Substitutions in an antibody Fv directed at a PepSY domain-containing protein

The starting design is an antibody Fv, a paired heavy and light variable domain, set against a PepSY domain-containing protein from a Chloroflexota bacterium. All structures and binding effects described here are computed, not measured.

Target sequence: MLTVDEARNVAEVFLQDKYYNSKIHFLNNRLITRNNAQIYELHGAMNMRSHGVFDRFIIDKAANKYLFRIEIDAKEGYVVNYELT

Starting design: VH: EVQLVESGAEVKKPGSSVKVSCKASGGLSKSYIITWVRQAPGQGLEWVGGFILLFGRPNYAQKFQGRVTITADESTSTAYMELTSLTSEDTAVYYCARVKVYNIRALDPWGQGTLVTVSS VL: DIQLTQSPSSLSASVGDRVTITCQASQDISSYLNWYQQKPGKAPNLLIYDASSLHTGVPSRFRGSGSGTDFTFTISSLQPEDIATYYCQQGSNYRFTFGQGTRLEIK

Predicted structure:
């Protein structure tokens, strides 16, 4: 079974693979049971920076912030589901 | 597109060691597992072990525990499998393959295979 | 470790036949089973992942089904290019195992 730190590491690389140059910050977690499986439910914030053509105005500095919820199978380390808001 | 390119064929004597390399042309990141599968002539596929880059640790099949060392170097995008105390039963093609750590563990892509021949 | 047992070990069939191969896991692996095709002298190729999902570029005549311990791989209408050995595989707990393989020949 994964530790919560290992589950956070899996979630981080998954989000970084999907959202290039993202910065991931974890806020809280819990271990839940669903369909006889243990799942880490992880919550956090994700920042995406854009390298736009208007660098001198620092367009999109921290402008693309998202809250995430991601579910990691605690035994296998698979991403089961995720949401951004 | 990622390709896995393995080192060339090897001819070894019993009792010696072999080290096979596997280079990922599109890069190798912590999101990957590099795993090793061998196939003796006319036989099926046999898992040897793998390296979980995210956790920085190997995982070995019980049969090879104590004889195999698997490492990966993210900076050179290369994984290595070293097998010691070789016998003729270790004659096989050794494949590396890639797996995403957060996906169902399907092996894709595979390297081209490295023939290791152990004979006296 | 989880053992995978394929049936049959070999079979012969005619072009156009429906071919069925089974894989049984020694314990429940949910849907986490994959299928590969291997032609002589070549590395295996992924056909089906997660029991039933077709890998990109794989013809629709290939199909997988099952969950738990019992899995089935089917070729709906055998083609000459389907001559190969087929393997099931699982990766629970980062430990990989393969079925012993099924050699498919054209009769």
């Amino acid at each position: 079974m994964l530790t919560v730190d290992e589950a956070r590491n899996v979630a981080e690389v998954f989000l970084q693979d999907k959202y290039y140059n993202s910065k991931i910050h974890f806020l809280n977690n819990r271990l839940i049971t669903r369909n006889n499986a243990q799942i880490y439910e992880l919550h956090g914030a994700m920042n995406m920076r854009s390298h736009g053509v208007f660098d001198r105005f620092i367009i999109d500095k921290a402008a693309n912030k998202y809250l995430f919820r991601i579910e990691i199978d605690a035994k296998e380390g698979y991403v089961v589901n995720y949401e951004l808001t | 597109e990622v390709q896995l390119v393995e080192s060339g064929a090897e001819v070894k004597k019993p009792g010696s060691s072999v080290k096979v390399s596997c280079k990922a042309s599109g890069g190798l990141s912590k999101s990957y597992i590099i795993t090793w599968v061998r196939q003796a002539p006319g036989q099926g596929l046999e898992w040897v072990g793998g390296f979980i880059l995210l956790f920085g640790r190997p995982n070995y099949a019980q049969k090879f525990q104590g004889r195999v060392t698997i490492t990966a170097d993210e900076s050179t995008s290369t994984a290595y499998m070293e097998l010691t105390s070789l016998t003729s039963e270790d004659t096989a093609v050794y494949y590396c393959a890639r797996v995403k750590v957060y996906n169902i563990r399907a092996l894709d892509p595979w390297g081209q295979g490295t023939l290791v021949t152990v004979s006296s | 470790d989880i053992q995978l047992t394929q049936s049959p070990s070999s079979l012969s069939a005619s072009v156009g036949d429906r071919v069925t191969i089974t894989c049984q896991a020694s314990q429940d692996i949910s849907s986490y089973l994959n299928w590969y095709q291997q032609k002589p002298g070549k590395a295996p190729n992924l056909l089906i992942y997660d029991a039933s999902s077709l890998h990109t570029g794989v013809p629709s005549r290939f199909r997988g089904s099952g969950s738990g311990t019992d899995f089935t791989f089917t070729i709906s209408s055998l083609q000459p290019e389907d001559i190969a050995t087929y393997y099931c595989q699982q990766g629970s707990n980062y430990r990989f195992t393969f079925g012993q393989g099924t050699r498919l020949e054209i009769k």

Binder residues carry H: for the heavy chain or L: for the light chain, and unprefixed residues belong to the target. Numbering is sequential along each chain rather than by an antibody scheme.

The design spans a helix and a neighboring loop of the target. Along the helix, H:L54 rests on N9, V10 and V13, H:F55 lies against E6, and H:S31 meets V13 and D17. Salt bridges join H:R57 to E6 and H:K100 to D17. H:Y102 reaches both helix and loop. On the loop, H:I104, H:R105 and L:Y32 gather around Y78, while H:R105, L:S92, L:N93 and L:Y94 hydrogen-bond to E76.

Trial 1. If the binder carries L:N93F, does it bind more strongly? Prediction: no, it binds much more weakly. This CDR-L3 position keeps its backbone hydrogen bond to E76, and the new ring lies against K75 and E76. However, H:Y102 loses its backbone pairing with V79, and H:I104 leaves Y78. The bulky ring may gain local contact at the expense of the wider fit. The starting design stays.

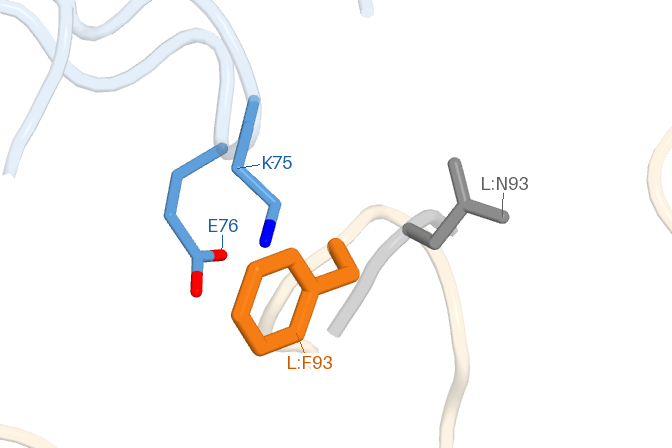
L:N93F beside target K75 and E76, with the old side chain gray, the new one orange and target residues blue. Only one of the repeated predictions is pictured each time, with dashes for its possible hydrogen bonds; the text follows the consensus of the predictions, so the two can differ.

Trial 2. How does H:S31R stack up against the best design so far? Prediction: far behind it. The CDR-H1 serine touches V13 and hydrogen-bonds to D17; with arginine, the binder has no reliable placement on the target. Although its charge complements D17, arginine is probably too long for a spot so close to the helix. The serine stays.

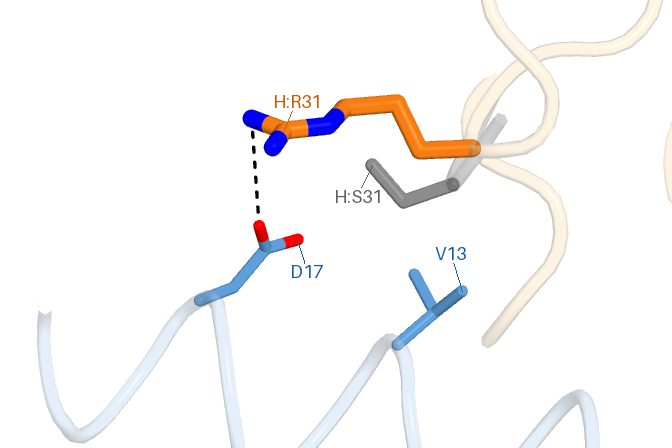
H:S31R with target V13 and D17.

Trial 3. What outcome is expected from H:F55Y with L:Y32S? Prediction: binding is likely to be greatly impaired. The original rings, in CDR-H2 and CDR-L1, lie against E6 and Y78 respectively, and the variant's position on the target is uncertain. One substitution adds a hydroxyl and the other removes an aromatic surface, so either could be responsible. Neither is kept.

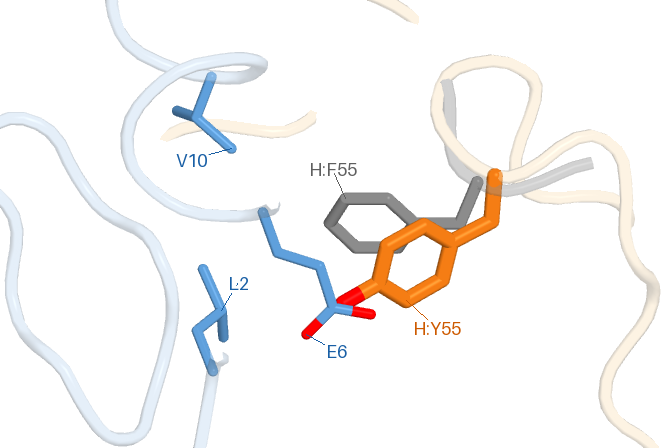
H:F55Y near target L2, E6 and V10, with the variant laid onto the earlier design's pose.

Trial 4. What is the binding outcome of H:Y102S? Prediction: a large reduction. This CDR-H3 tyrosine lies against V13, F14, D17 and V79, hydrogen-bonds to D17 and pairs its backbone with that of V79. With serine, no dependable complex emerges. The short side chain presumably can neither cover the hydrophobic patch nor reach D17. The tyrosine stays.

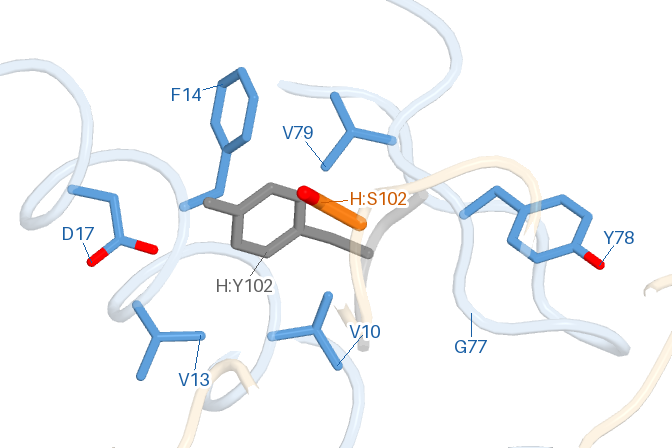
H:Y102S among target V13, F14, D17 and V79, with the variant laid onto the earlier design's pose.

Trial 5. What is the net effect of H:L54Y, H:I104V, L:Y32W and L:S92H together? Prediction: a large net loss. The original residues cover N9, V10 and V13 (H:L54), flank Y78 (H:I104 and L:Y32) and hydrogen-bond to E76 (L:S92). The variant cannot be placed with confidence. Crowding is plausible, since all but the valine are larger than what they replace, but no single cause is isolated. All are dropped.

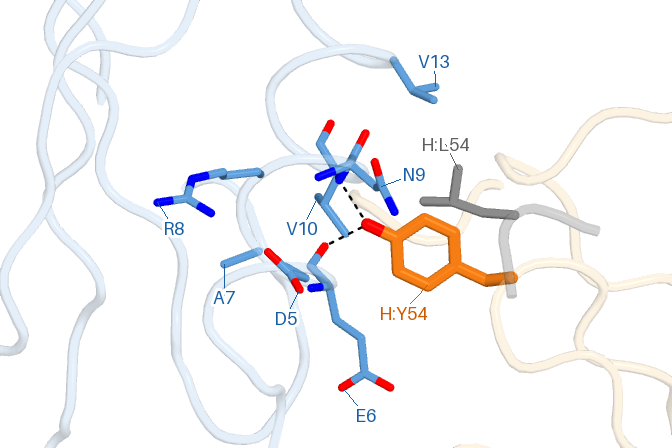
H:L54Y beside target E6, N9, V10 and V13.

Trial 6. Is the H:N103S variant worse at binding than the best design so far? Prediction: no, it is better. This CDR-H3 position only grazes Y78, whether it holds asparagine or serine, so the contacts do not explain the gain. A smaller residue might help the loop settle around neighboring H:Y102. H:N103S is carried forward.

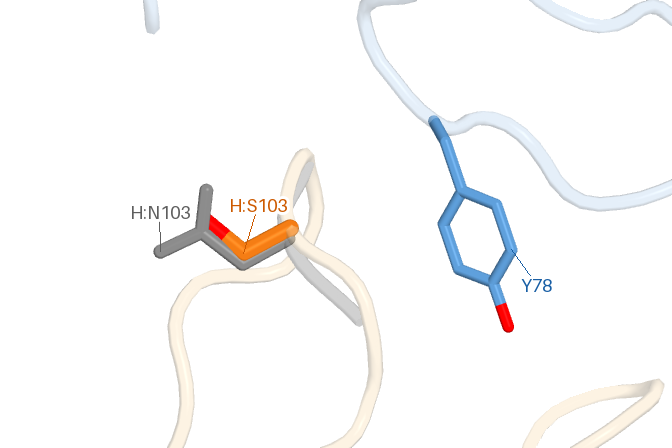
H:N103S near target Y78.

Trial 7. If the binder carries H:F55L and L:Y94R, does binding strengthen? Prediction: no, it weakens sharply. Leucine still touches E6. Arginine keeps the tyrosine's hydrogen bond to the E76 backbone and also bonds to E76 through its own backbone. Meanwhile L:S92 and L:N93 lose their hydrogen bonds to E76, though L:N93 now rests against it, and H:I104 leaves Y78. This rearrangement may be the cost, but it cannot be pinned on either substitution. The pair is dropped.

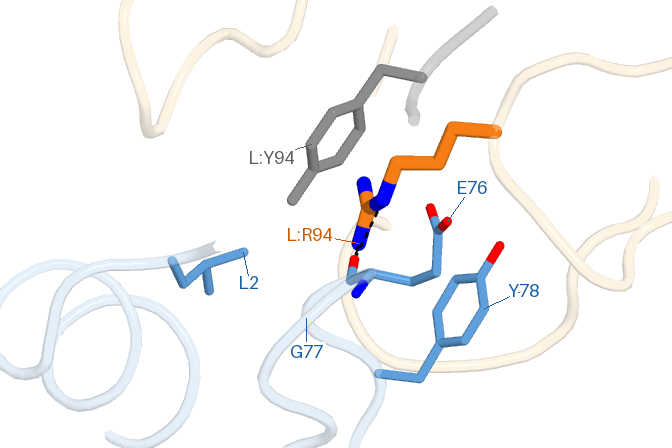
L:Y94R with target L2, E76, G77 and Y78.

Trial 8. How does H:Y102F with H:S103Y compare with the best design so far? Prediction: it falls far behind. The pair removes the hydroxyl that reaches D17 and puts a large ring where serine only brushes Y78. No trustworthy bound arrangement results. Lost hydrogen bonding, added bulk or both could account for this, and neither substitution is kept.

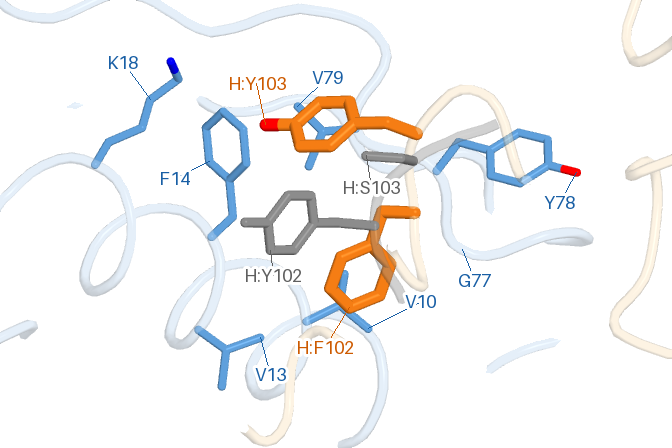
H:Y102F and H:S103Y near target V13, F14, Y78 and V79, with the variant laid onto the earlier design's pose.

Trial 9. What should be expected of H:Y102Q with H:S103L? Prediction: binding is likely to be severely impaired. Glutamine can donate a hydrogen bond, but it lacks the flat ring that lies on V13 and F14, and leucine adds bulk near Y78. The binding geometry is left unresolved. Polarity alone may be insufficient at H:102, although the paired substitution clouds that inference. Both are dropped.

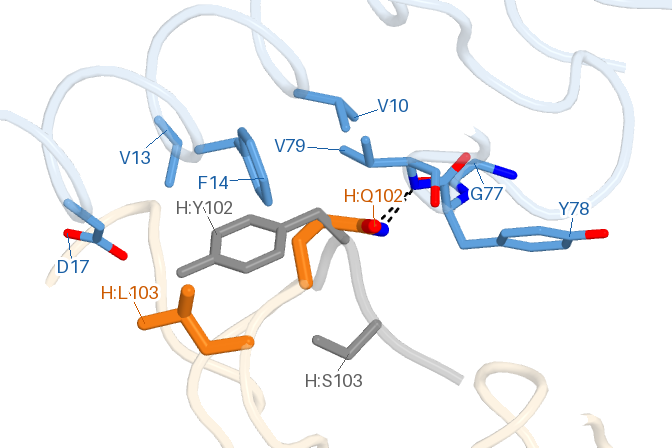
H:Y102Q and H:S103L with target V13, F14, D17, Y78 and V79.

Trial 10. What is the binding outcome of combining H:S31R, H:Y102G, L:N93S and L:Y94L? Prediction: a steep reduction. The heavy-chain substitutions replace the residues that grip V13 and hydrogen-bond to D17, while the light-chain ones alter partners of E76. The variant has no reliable placement. H:S31R and loss of the H:102 ring are each damaging alone, so little can be learned about the light-chain pair. None is kept.

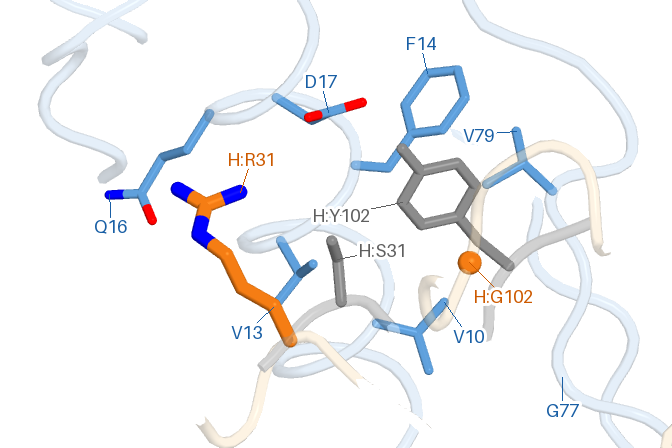
H:Y102G and H:S31R near target V13, F14, D17 and V79.

Trial 11. What is the net effect of H:Y102G, H:S103D, H:I104L and H:R105L? Prediction: a heavy net loss. This rewrite of CDR-H3 removes the tyrosine ring, reshapes the side chains near Y78 and takes away the arginine that bonds to the E76 backbone. It also makes the loop more negative opposite an acidic site. How the variant would sit is unclear, and losing the tyrosine could suffice to explain the result. The set is dropped.

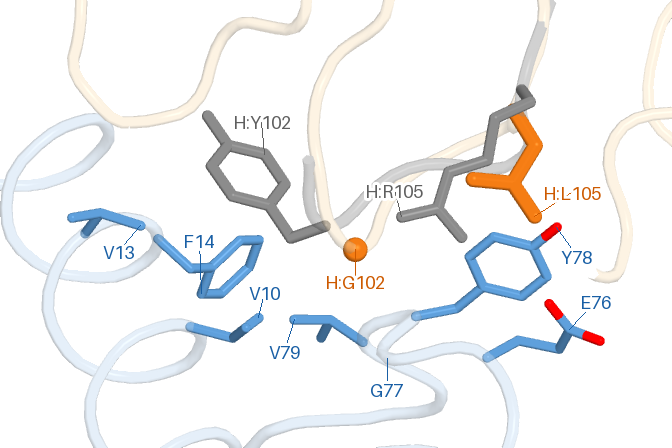
H:Y102G and H:R105L near target V13, F14, E76 and Y78, with the variant laid onto the earlier design's pose.

Trial 12. Is L:N93F, now on the design carrying H:N103S, worse at binding than the best design so far? Prediction: yes, much worse. The ring touches K75, and the backbone hydrogen bond to E76 survives. Unlike in trial 1, no contacts disappear elsewhere, so those earlier losses cannot be the whole explanation. Phenylalanine appears to suit this position poorly for reasons the contacts do not reveal. It is not kept.

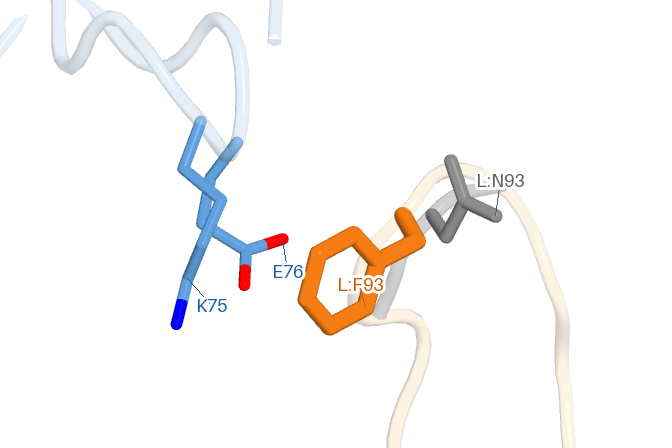
L:N93F beside target K75 and E76.

Trial 13. If the binder carries H:I104P and L:F96I, does it hold the target more tightly? Prediction: no, far less tightly. H:I104 lies against Y78, whereas L:F96 in CDR-L3 has no lasting target contact. The variant finds no well-defined position. Proline may distort CDR-H3, or losing the phenylalanine may disturb packing within the Fv. Both are dropped.

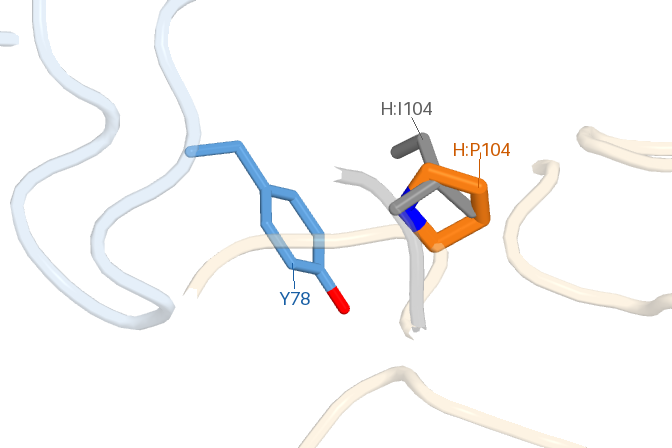
H:I104P near target Y78, with the variant laid onto the earlier design's pose.

Trial 14. How does H:Y102F alone stack up against the best design so far? Prediction: far behind it. Phenylalanine retains a ring that could cover V13 and F14, yet the complex is no longer modelled with confidence. Only the hydroxyl is missing, which suggests that its hydrogen bond to D17 is central. This substitution could by itself account for trial 8. The tyrosine stays.

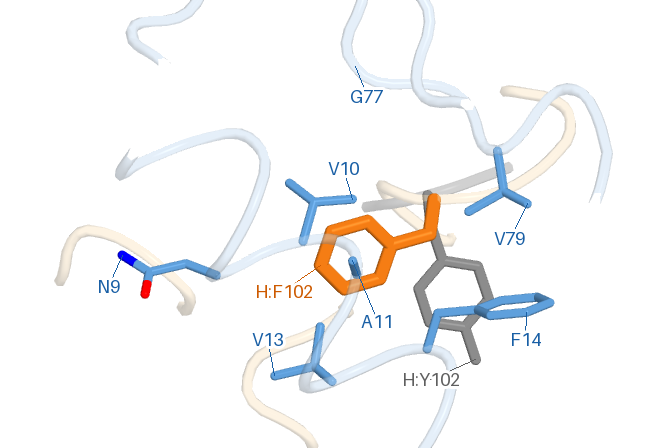
H:Y102F among target V10, V13, F14 and V79, with the variant laid onto the earlier design's pose.

Trial 15. What outcome is expected from L:Q27T, L:Y32R, L:N93L and L:Y94R together? Prediction: binding is likely improved. L:L93 keeps the backbone hydrogen bond to E76 and now nestles against L2 and E76, and H:F55 also reaches L2. L:R32 lies on Y78 as the tyrosine did. The hydrogen bonds from L:92 and L:94 to E76 disappear, and L:R94 has no lasting target contact, nor does CDR-L1 position L:27 before or after. Hydrophobic contact with L2 and extra positive charge near an acidic site may help, but no substitution can take individual credit; L:Y94R also appears in the losing pair of trial 7. All four are carried forward.

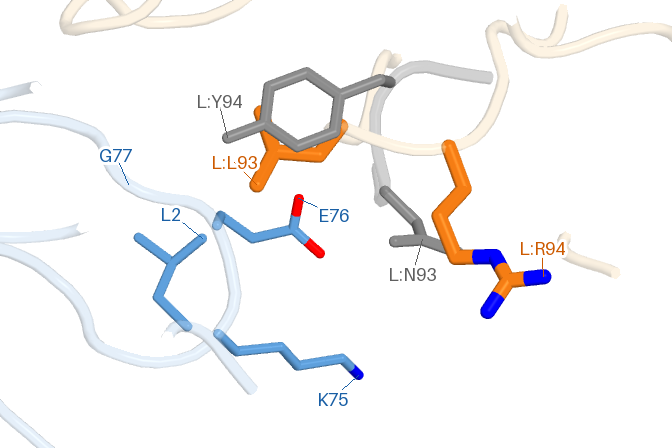
L:N93L and L:Y94R with target L2, K75, E76 and G77.

Trial 16. What is the binding outcome of H:Y102W with H:R105Y? Prediction: a large reduction. Of the tyrosine's contacts, tryptophan retains only V13. H:Y105 trades the arginine's bond to the E76 backbone for one to the G77 backbone and rests on G77 and Y78. L:S92 regains E76, and the L:L93 bond shifts to the E76 backbone, but H:S31 loses its bond to D17 and H:F55 leaves L2. The new loop contacts apparently cannot offset a looser hold on the helix. Neither substitution is kept.

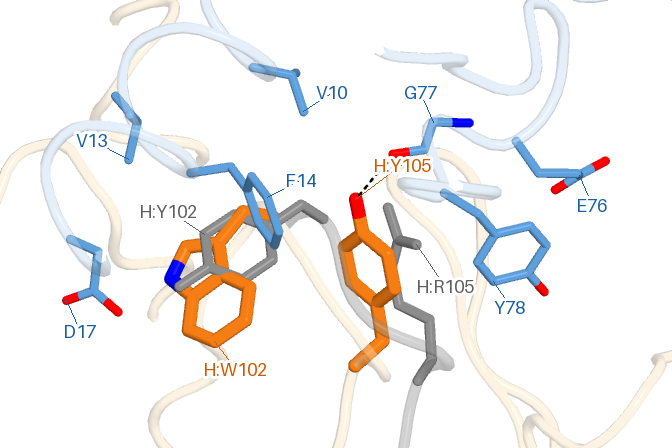
H:Y102W and H:R105Y with target V13, F14, D17, E76, G77 and Y78.

Trial 17. What is the net effect of H:P58A with H:V99A? Prediction: a net gain. Neither position, in CDR-H2 and CDR-H3 respectively, holds a steady target contact before or after. Elsewhere, H:R105 gains a salt bridge with E76 while H:K100 loses its own with D17. The effect is probably indirect, through loop shape or flexibility, and the two contributions cannot be separated. Both are carried forward.

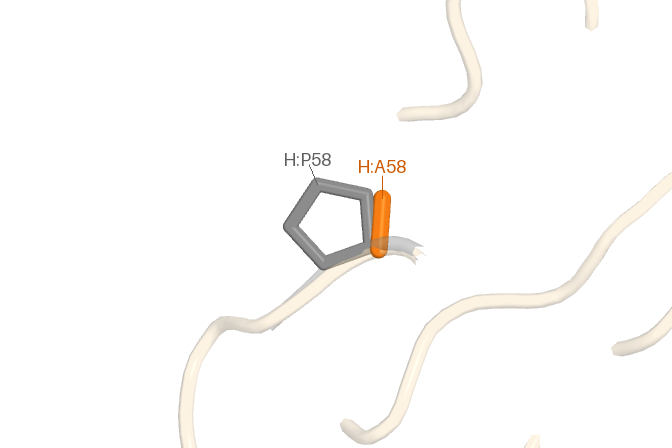
H:P58A, with no target residue close enough to be drawn.

Trial 18. Is a variant with H:L54G, H:V101K, L:S92G and L:L93F worse at binding than the best design so far? Prediction: yes, far worse. Glycine gives up the H:L54 contacts with N9, V10 and V13. H:K101 keeps the valine's contact with V10, adds V13 and hydrogen-bonds to N9. L:92 still only skims E76, and L:F93 adds V10 to the leucine's contacts. H:F55 loses L2 and gains N9, H:K100 regains its salt bridge with D17, and H:R105 loses its salt bridge with E76 while bonding to the G77 backbone. The missing H:L54 side chain and the phenylalanine at L:93 are plausible causes, though neither is isolated here. The set is dropped.

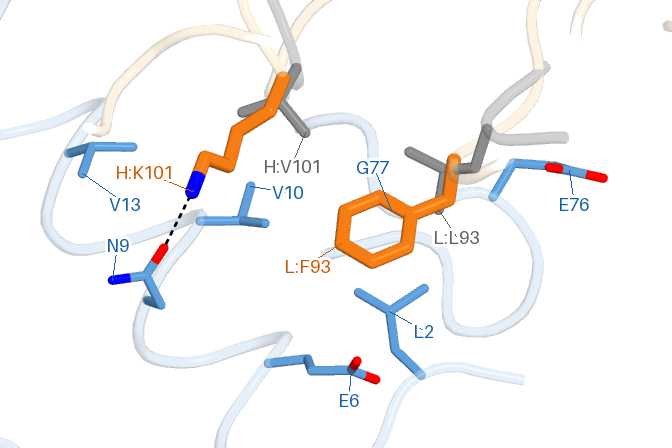
L:L93F and H:V101K with target L2, N9, V10, V13 and E76.

The best design overall comes from trial 17 and carries H:P58A, H:V99A, H:N103S, L:Q27T, L:Y32R, L:N93L and L:Y94R. Its predicted binding is far better than that of the starting design, and its interface is modelled with confidence.

Final design: VH: EVQLVESGAEVKKPGSSVKVSCKASGGLSKSYIITWVRQAPGQGLEWVGGFILLFGRANYAQKFQGRVTITADESTSTAYMELTSLTSEDTAVYYCARAKVYSIRALDPWGQGTLVTVSS VL: DIQLTQSPSSLSASVGDRVTITCQASTDISSRLNWYQQKPGKAPNLLIYDASSLHTGVPSRFRGSGSGTDFTFTISSLQPEDIATYYCQQGSLRRFTFGQGTRLEIK

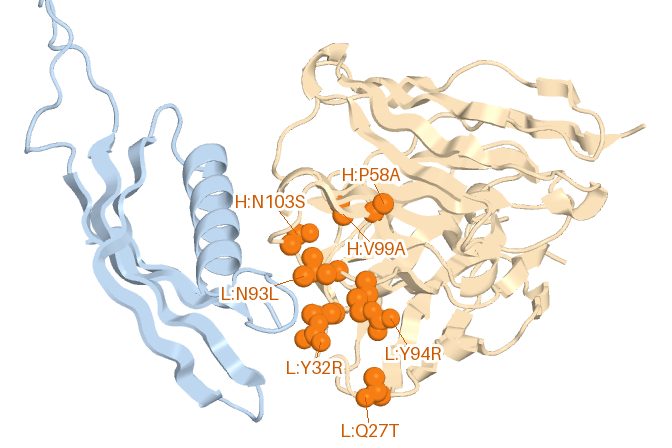
The whole final complex, with the target pale blue, the binder pale orange and the side chains that differ from the start shown as orange spheres.

Against this target, the predictions favor tyrosine at H:102 above all, with its ring on V13 and F14, its hydroxyl at D17 and its backbone paired with V79. They also favor a small polar serine at H:31 for D17. The final design covers the hydrophobic surface at L2, V10 and V13 with H:L54, H:F55, H:V101 and L:L93, and it meets acidic E6 and E76 with arginines at H:57 and H:105. L:R32 both rests on Y78 and hydrogen-bonds to it. Support for these latter choices comes from modelled contacts and grouped substitutions, so it is less direct.

At or beyond the edge of the interface, the predictions favor serine at H:103 and the alanine pair at H:58 and H:99. They disfavor arginine at H:31, phenylalanine at L:93 and every tested replacement of H:Y102, even another aromatic residue. Added contacts alone are a poor guide, because each predicted gain preserves the tyrosine and serine that hold the target at V13 and D17, while several variants with new contacts fall far behind.